A phenylalanine on one helix of Sigma D regulator marked this binding site, offering an aromatic ring amid small hydrophobic side chains and acidic groups. The binder was a 122-residue nanobody.

Target sequence: MLDTCTIEERWSGVNDMIERWLEERQKLIVEFCAAGEDHKSAEQLHKRLQNFCQLLVDYVCAGHFEVYYQLLREAEEFKDGSANIAQGLLPELNENTSIAMEFHDQYAETDPSTPLNDLSTKLSKLGETLELRFEIEDRLIDVMHNAHKAVVASEA

Starting nanobody: EVQLVESGGGVVQPGGSLRLSCAASGFTLSKYPMYWYRQAAGIERELIASITLTGSTSYADSVKGRFTISRDNSENTMYLQMNSLRAEDTGLYYCVKVSIDTELGYPWGDVWGQGTLVTVSS

Co-folded model of the target and the binder:
Amino acid sequence: MLDTCTIEERWSGVNDMIERWLEERQKLIVEFCAAGEDHKSAEQLHKRLQNFCQLLVDYVCAGHFEVYYQLLREAEEFKDGSANIAQGLLPELNENTSIAMEFHDQYAETDPSTPLNDLSTKLSKLGETLELRFEIEDRLIDVMHNAHKAVVASEA
Amino acid sequence: EVQLVESGGGVVQPGGSLRLSCAASGFTLSKYPMYWYRQAAGIERELIASITLTGSTSYADSVKGRFTISRDNSENTMYLQMNSLRAEDTGLYYCVKVSIDTELGYPWGDVWGQGTLVTVSS
């Protein structure tokens, strides 16, 4: 099948992907905050951790497998060095992912009878990890938006 | 060792159905979102279906309404049910797990199966 999409149609699809992805980020942030609140019971805390860990894995994987992949493909089409800038951000995202997945591995399958004495400390460290991740991801998005605007302005 | 093994491909007439399987070993499939890709001759790999930990599914427009992704956690296996098959669906179908191991580099399909061939022809 030959691709007949215009530049505007391809960019509209990328924007829709980013919007859905950022909605998942909002859900992740909400569940992160809920996991850090005081809970009435171990069952409530366990449920919050399960929900959070599911969203964490879904968000991280969507980044690496859907969003970053698509953004790099689009950046290569610009031929203006934006692909090199975007690729330069990936090592930090990979290391960030490793730290986030360590949290998931520790807490995703706890049962309500398991004491979680170090959770507050681990959540604080994860929060710093996620904040850095979002900053890197926002830089990646900005690189793409600036490159796209330059292409639209310079070509017909 | 992490492995993905696809099966269930074959030759089918237009309008027919197939169910693909992706057997996972070395990891628990239900702990990760999982993906199906396909590759036709002369075309780049296309993401066609995904399933999240919460059970949400997503599909490429080209297969939406005809394909269904699912998983059986007790069998550690993911499935792709393909209905109303068309000639354009011919290709090699892969299941994919995102690699978190930074020693293997960028996670773009670090763990891919060998693929299973689907041929839709009259």

All structures and outcomes here were predicted by computation, and none was measured in an experiment. Numbering runs sequentially along each chain, and residues belong to the nanobody unless marked as the target's. Each mutant was compared with the parent, meaning the best design at that point.

At the start, Y35, Y37 and V98 surrounded that phenylalanine, target F65. In CDR1, P33 lay against target V57 and C61, while K31 paired with target E109. CDR2 met the target around D58, and CDR3 reached target H64, T97, S98 and M101.

## Mutant 1: T102K/G109L

In CDR3, T102 rested on target S98, and G109 only grazed target F65. T102K/G109L, when placed in the starting design, shifted predicted binding favorably and gave the new parent.

L109 now lay against target F65, while K102 made only glancing contacts. The pose moved: P107 reached target F65 and G105 formed a backbone hydrogen bond with target S98, while Y37 left target F65 and I100 left target T97. Covering the ring with leucine plausibly helped, though neither edit was tested alone.

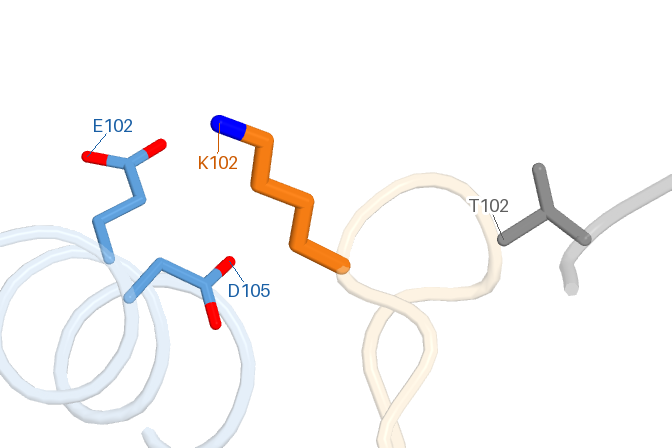
T102K near target E102 and D105, with the old binder laid onto the new pose (old side chain gray, new orange, target residues blue). These views use one predicted model apiece and draw its polar contacts as dashes; only those that persist from model to model count as bonds in the text.

## Mutant 2: I100L

I100 in CDR3 touched target V57 and M101. The computed verdict on I100L was beneficial, and the edit was carried forward.

Leucine kept only target V57, while K102 settled against target E102. The contacts alone do not explain the gain, but moving the side chain's branch away from the backbone may have let the loop sit more comfortably.

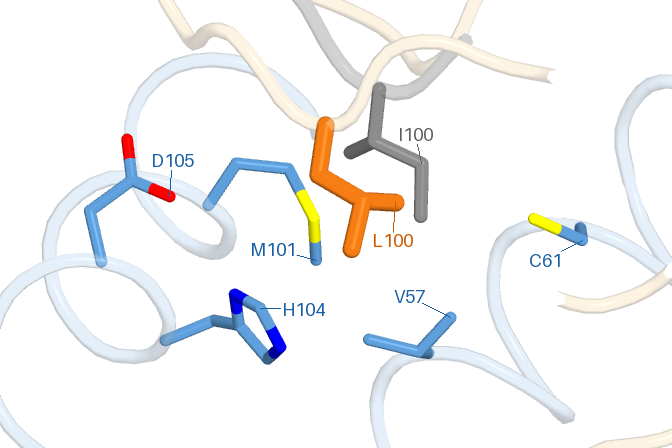
I100L among target V57, C61, M101, H104 and D105.

## Mutant 3: P33Y/L100Y

P33 in CDR1 sat on target V57 and C61, and L100 also touched that valine. On this prediction, P33Y/L100Y would make binding weaker, so the parent stayed.

Y33 met target D58 and C61 and hydrogen-bonded to target E66, while Y100 merely brushed target M101. Both positions had let go of target V57, suggesting that new polar bonds did not repay the lost hydrophobic contact.

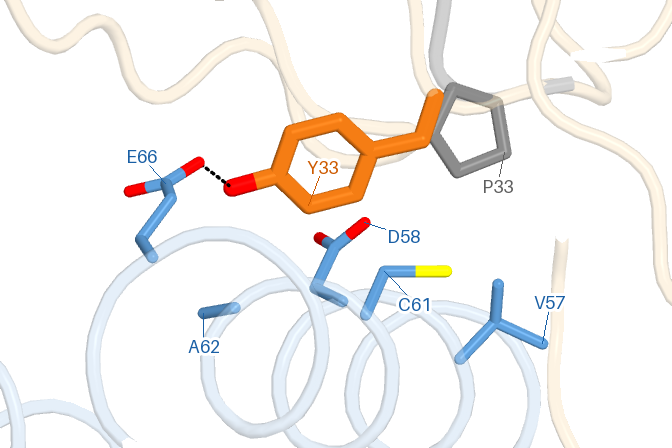
P33Y beside target V57, D58, C61, A62 and E66.

## Mutant 4: P33H/S58Y

P33 covered target V57 and C61, and S58 in CDR2 hydrogen-bonded to target E66. The binder bearing P33H/S58Y underperformed the parent in the model.

H33 bonded to target E66 but lost target V57. Y58 leaned on that glutamate without a hydrogen bond, and Y106 left target N94. A larger ring may fit poorly at position 33, although either edit could have been responsible.

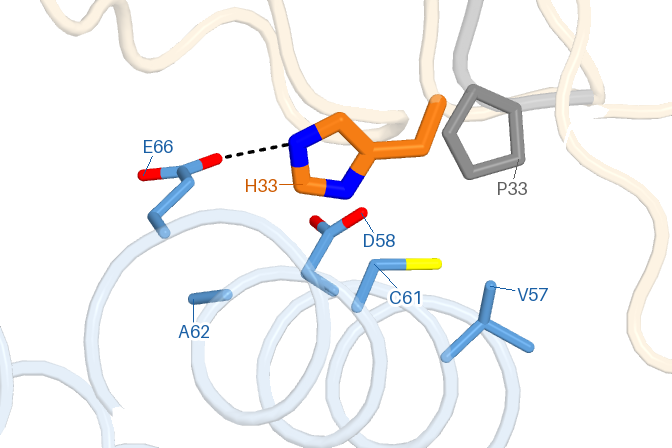
P33H with target V57, D58, C61, A62 and E66.

## Mutant 5: Y35F/L100I

Y35 in CDR1 lay against target F65, and L100 against target V57. Our calculations indicated that Y35F/L100I disfavored complex formation.

F35 kept the aromatic contact. I100 regained target M101, but K102 lost target E102, reversing the changes seen in mutant 2. The return to isoleucine could therefore account for the decline, leaving the value of the Y35 hydroxyl unsettled.

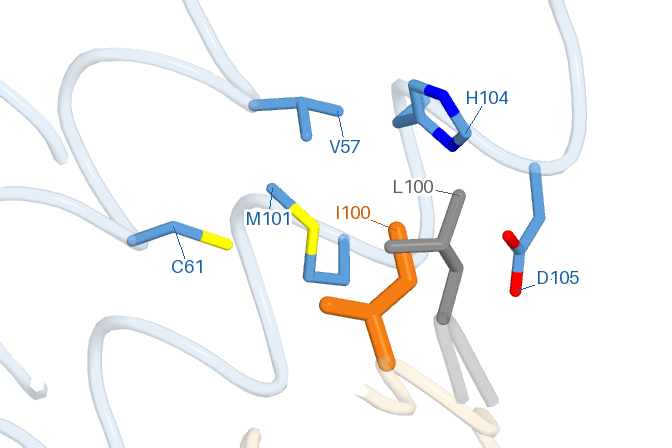
L100I among target V57, C61, M101, H104 and D105.

## Mutant 6: T52Y/S58N

In CDR2, T52 touched only target D58, and S58 hydrogen-bonded to target E66. Placing T52Y/S58N in the parent produced a large favorable shift in predicted binding, and both edits were kept.

Y52 stretched across target D58, C61, A62 and E66. Both Y52 and N58 hydrogen-bonded to that glutamate, while T54 gained target Q54 and L53 eased off target D58. The likely benefit was a broad ring covering the helix, together with neutral donors suited to a carboxylate.

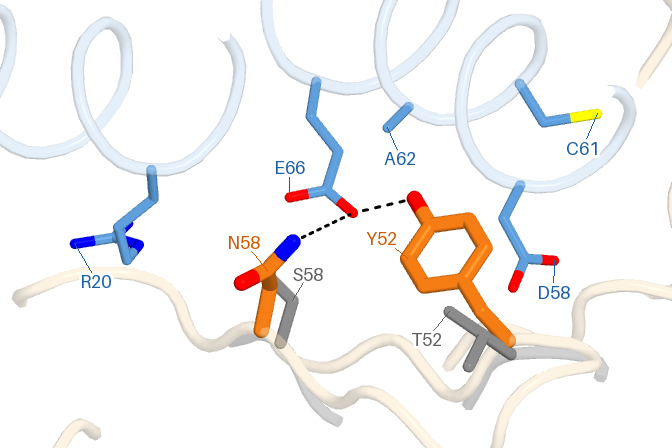
T52Y/S58N near target R20, D58, C61, A62 and E66.

## Mutant 7: P33E

In the new parent, P33 still rested on target V57 and C61. The modelled verdict on P33E was strongly detrimental.

E33 hydrogen-bonded to the backbone of target D58, but brought its negative charge close to that aspartate and gave up target V57. Y52 also lost its close fit against target C61 and E66. Charge repulsion and disturbed packing probably acted together.

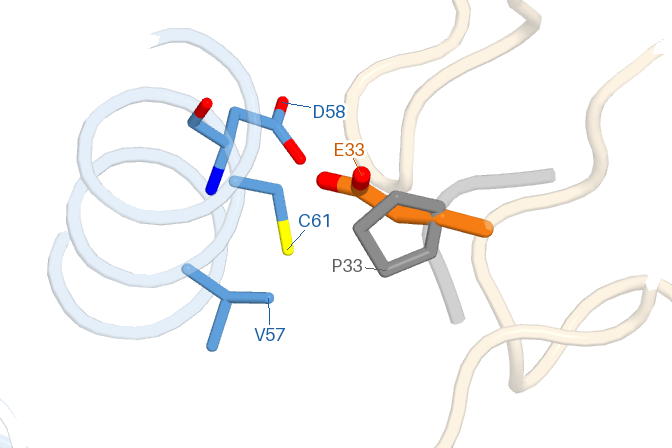
P33E beside target V57, D58 and C61.

## Mutant 8: P33E/Y35E

Between them, P33 and Y35 covered target V57, C61 and F65. P33E/Y35E was predicted to make binding far weaker than the parent's.

The model could not place this mutant reliably, so no contacts could be read. Carboxylates would presumably be unwelcome on a hydrophobic patch bordered by acidic residues.

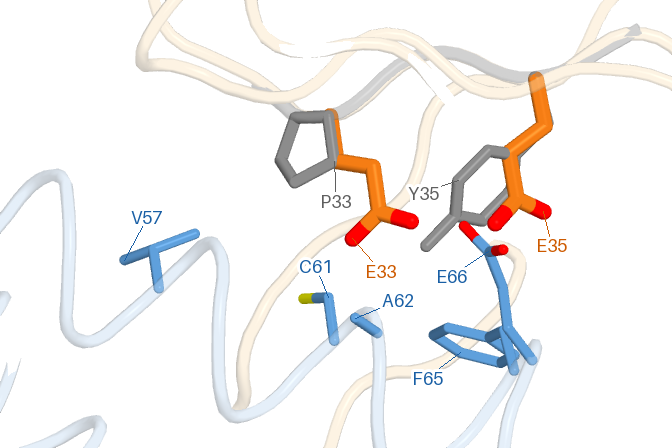
P33E/Y35E laid onto the parent's pose, with target V57, C61, A62, F65 and E66.

## Mutant 9: L100F/E103D

L100 by now touched both target V57 and M101, while E103 in CDR3 had no lasting partner. In the calculations, the L100F/E103D binder performed about like the parent, which was retained.

F100 held the same contacts, and D103 remained free. This hydrophobic spot apparently had room for a ring but offered it no extra reward.

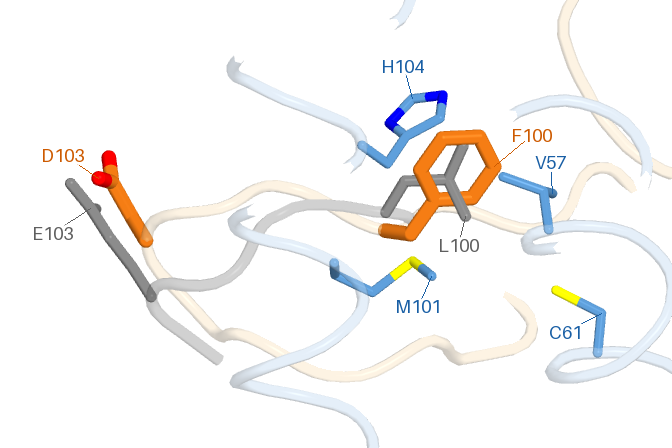
L100F/E103D with target V57, C61, M101 and H104.

## Mutant 10: Y106H

Y106 in CDR3 leaned on target N94. Our calculations indicated that Y106H was roughly neutral toward complex formation, and it was not adopted.

Histidine preserved the contact, suggesting that a smaller polar ring could do the same job.

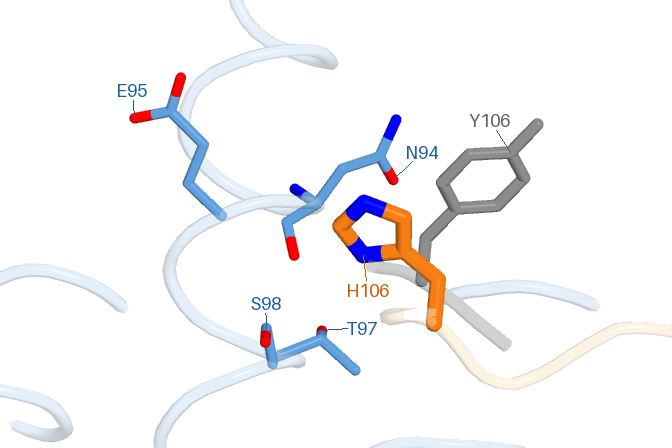
Y106H near target N94, E95, T97 and S98.

## Mutant 11: K102N

K102 lay alongside target E102. Introduced into the parent, K102N left predicted binding about where it was, and lysine stayed.

N102 only skimmed target S98, M101, E102 and D105. Despite its acidic surroundings, the lysine's charge seemed to add little, a reminder that nearby opposite charges need not form a useful pair.

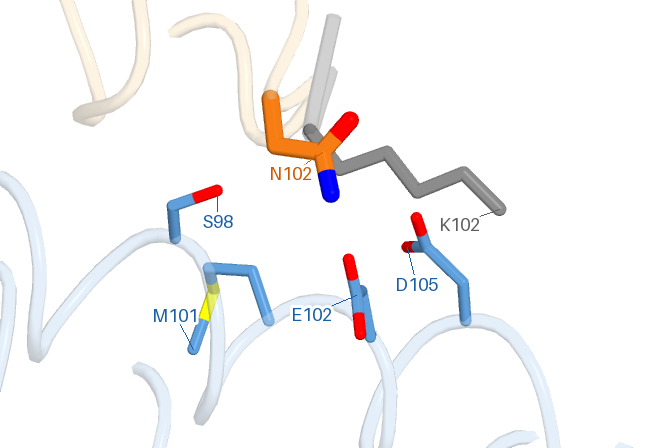
K102N near target S98, M101, E102 and D105.

## Mutant 12: P33I/Y52T

P33 touched target V57 and C61, while Y52 spanned the helix from target D58 to E66. For P33I/Y52T, the computed verdict was heavily detrimental.

I33 kept proline's partners, but T52 reached only target D58, with a hydrogen bond. The K31 salt bridge broke, and N58 fitted less closely against target E66. Losing the tyrosine's coverage seemed the likelier cause, though isoleucine may have contributed.

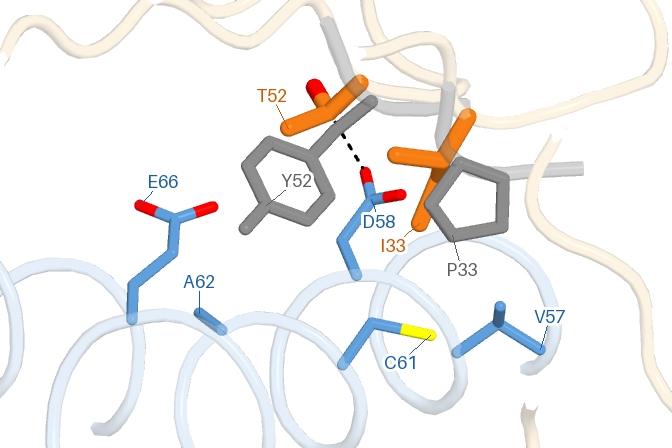
P33I/Y52T with target V57, D58, C61, A62 and E66.

## Mutant 13: K31A/W108Y

K31 formed a salt bridge with target E109, and W108 in CDR3 grazed target F65. On this prediction, K31A/W108Y would make binding little different, so the parent stood.

A31 had no stable contact, and Y108 touched the ring as lightly as before. The salt bridge was probably worth little, as is common when water competes for both charges.

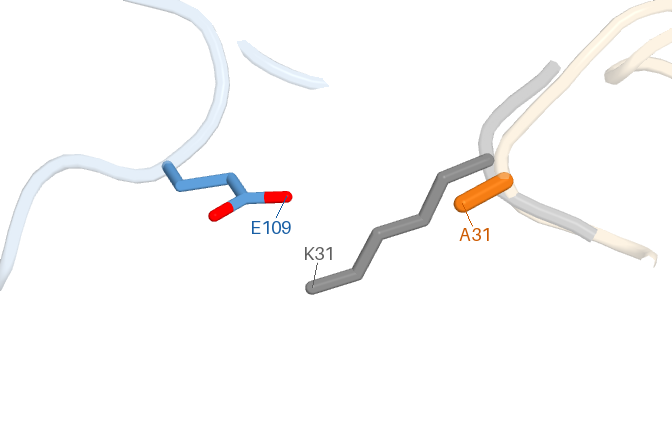
K31A opposite target E109.

## Mutant 14: Y52N/L53W

Y52 covered target D58, C61, A62 and E66, while its CDR2 neighbor L53 touched target Q54 and V57. The binder carrying Y52N/L53W was predicted to underperform the parent.

N52 retained only target D58. W53 kept the backbone hydrogen bond to that aspartate but lay on target N51, Q54 and L55, while T54 lost packing and K31 lost its salt bridge. The tryptophan's new contacts apparently could not replace those given up.

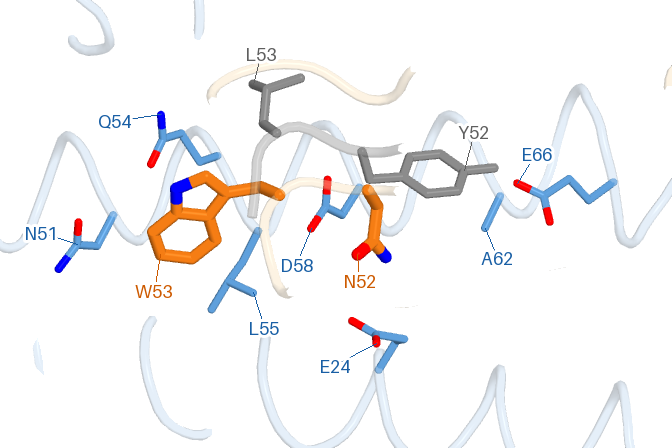
Y52N/L53W with target E24, N51, Q54, L55, D58, A62 and E66.

## Mutant 15: Y52H/P107Y

Y52 lay along the helix and bonded to target E66, while P107 in CDR3 nestled among target H64, F65 and T97. Our calculations indicated that Y52H/P107Y strongly disfavored complex formation.

H52 kept the hydrogen bond but otherwise touched only target D58. Y107 found no steady partner, and neighboring contacts rearranged, with L100 leaving target V57. Both edited sites lost packing, so the cost may have been shared.

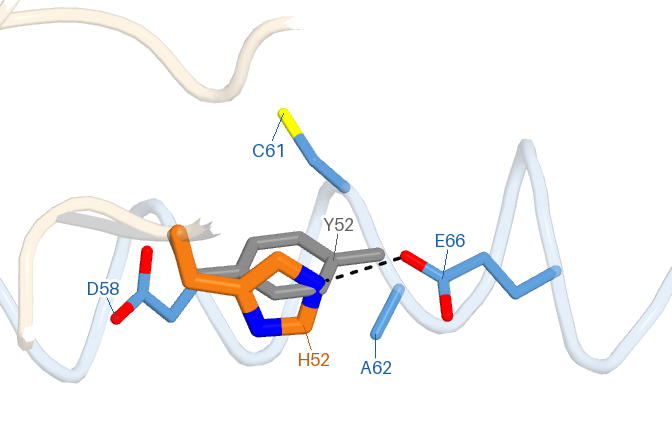
Y52H beside target D58, C61, A62 and E66.

## Mutant 16: Y35W/G105K

Y35 rested on target F65, and G105 in CDR3 brushed target N94, E95 and S98. Adding Y35W/G105K to the parent shifted modelled binding unfavorably.

W35 kept target F65 and added target C61, while K105 grazed only target N94. These contacts do not explain the loss. Crowding by tryptophan or reduced loop freedom without glycine were both possible.

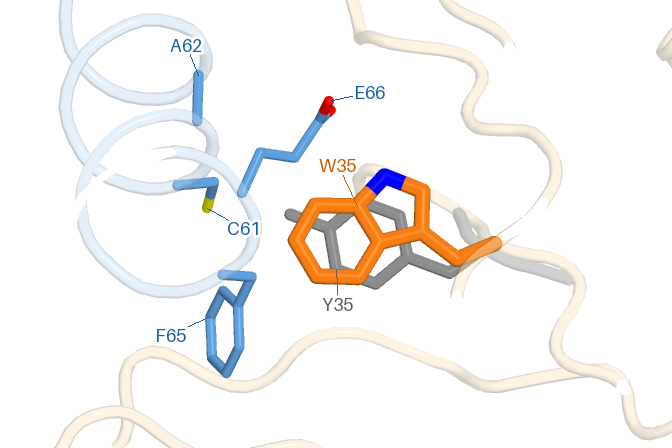
Y35W near target C61, A62, F65 and E66.

## Mutant 17: L100F/W108Y

L100 contacted target V57 and M101, and W108 lightly touched target F65. The predicted effect of L100F/W108Y was inconsequential, and neither edit was kept.

F100 traded target V57 for C61, Y108 remained peripheral, and P107 left target T97. Together with mutants 9 and 13, this suggested that both positions tolerated these aromatic replacements.

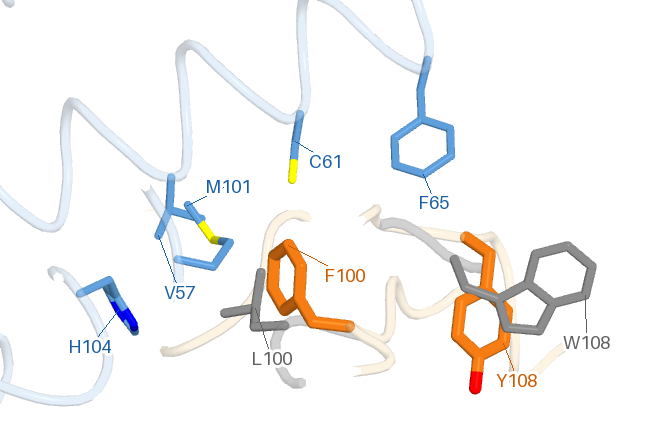
L100F/W108Y with target V57, C61, F65, M101 and H104.

## Mutant 18: Y52F

Y52 touched target D58, C61, A62 and E66 and hydrogen-bonded to the last of these. Y52F, which removed only the hydroxyl, was expected from the model to make binding weaker.

F52 kept target D58 and A62 but lost target C61 and E66, and N58 no longer pressed against the glutamate. The hydroxyl probably both supplied a bond and held the ring in place.

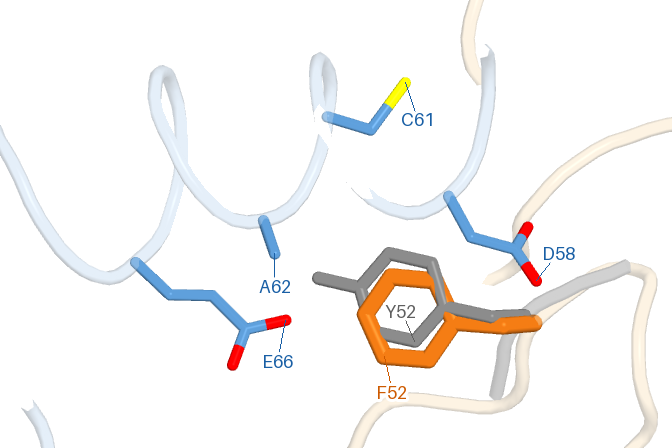
Y52F beside target D58, C61, A62 and E66.

## What the predictions favored

The best design was mutant 6, which carried T52Y/S58N/I100L/T102K/G109L and ranked far above the start in predicted binding.

Final nanobody: EVQLVESGGGVVQPGGSLRLSCAASGFTLSKYPMYWYRQAAGIERELIASIYLTGSTNYADSVKGRFTISRDNSENTMYLQMNSLRAEDTGLYYCVKVSLDKELGYPWLDVWGQGTLVTVSS

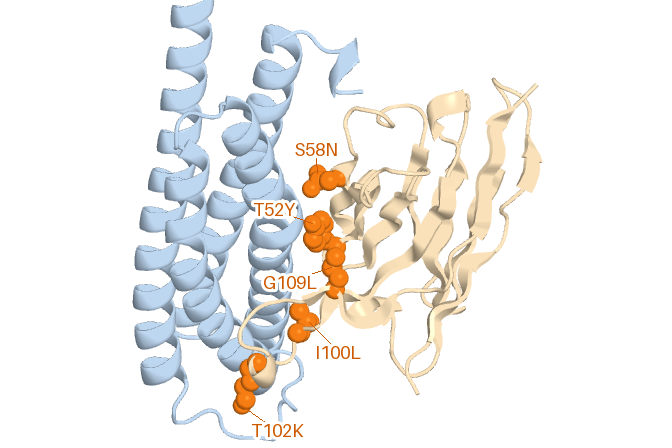
The final complex, with the target pale blue, the binder pale orange and side chains that differ from the start as orange spheres.

The predictions favored close coverage of the target helix from V57 to E66. Tyrosine at position 52, hydroxyl included, suited target E66, with N58 as a neighboring donor. Compact P33 fitted target V57 and C61, and position 100 preferred leucine to isoleucine while tolerating phenylalanine. Y35, V98, P107 and L109 gave target F65 hydrophobic company, although their separate contributions were not isolated.

Positions 31, 102, 103, 106 and 108 accepted the replacements tried, and the lysines at 31 and 102 appeared dispensable despite the acidic site. The predictions argued against an acid at position 33 or removing the Y52 hydroxyl and, less certainly because the edits came in pairs, against smaller residues at 52 or bulkier ones at 33, 35 and 107.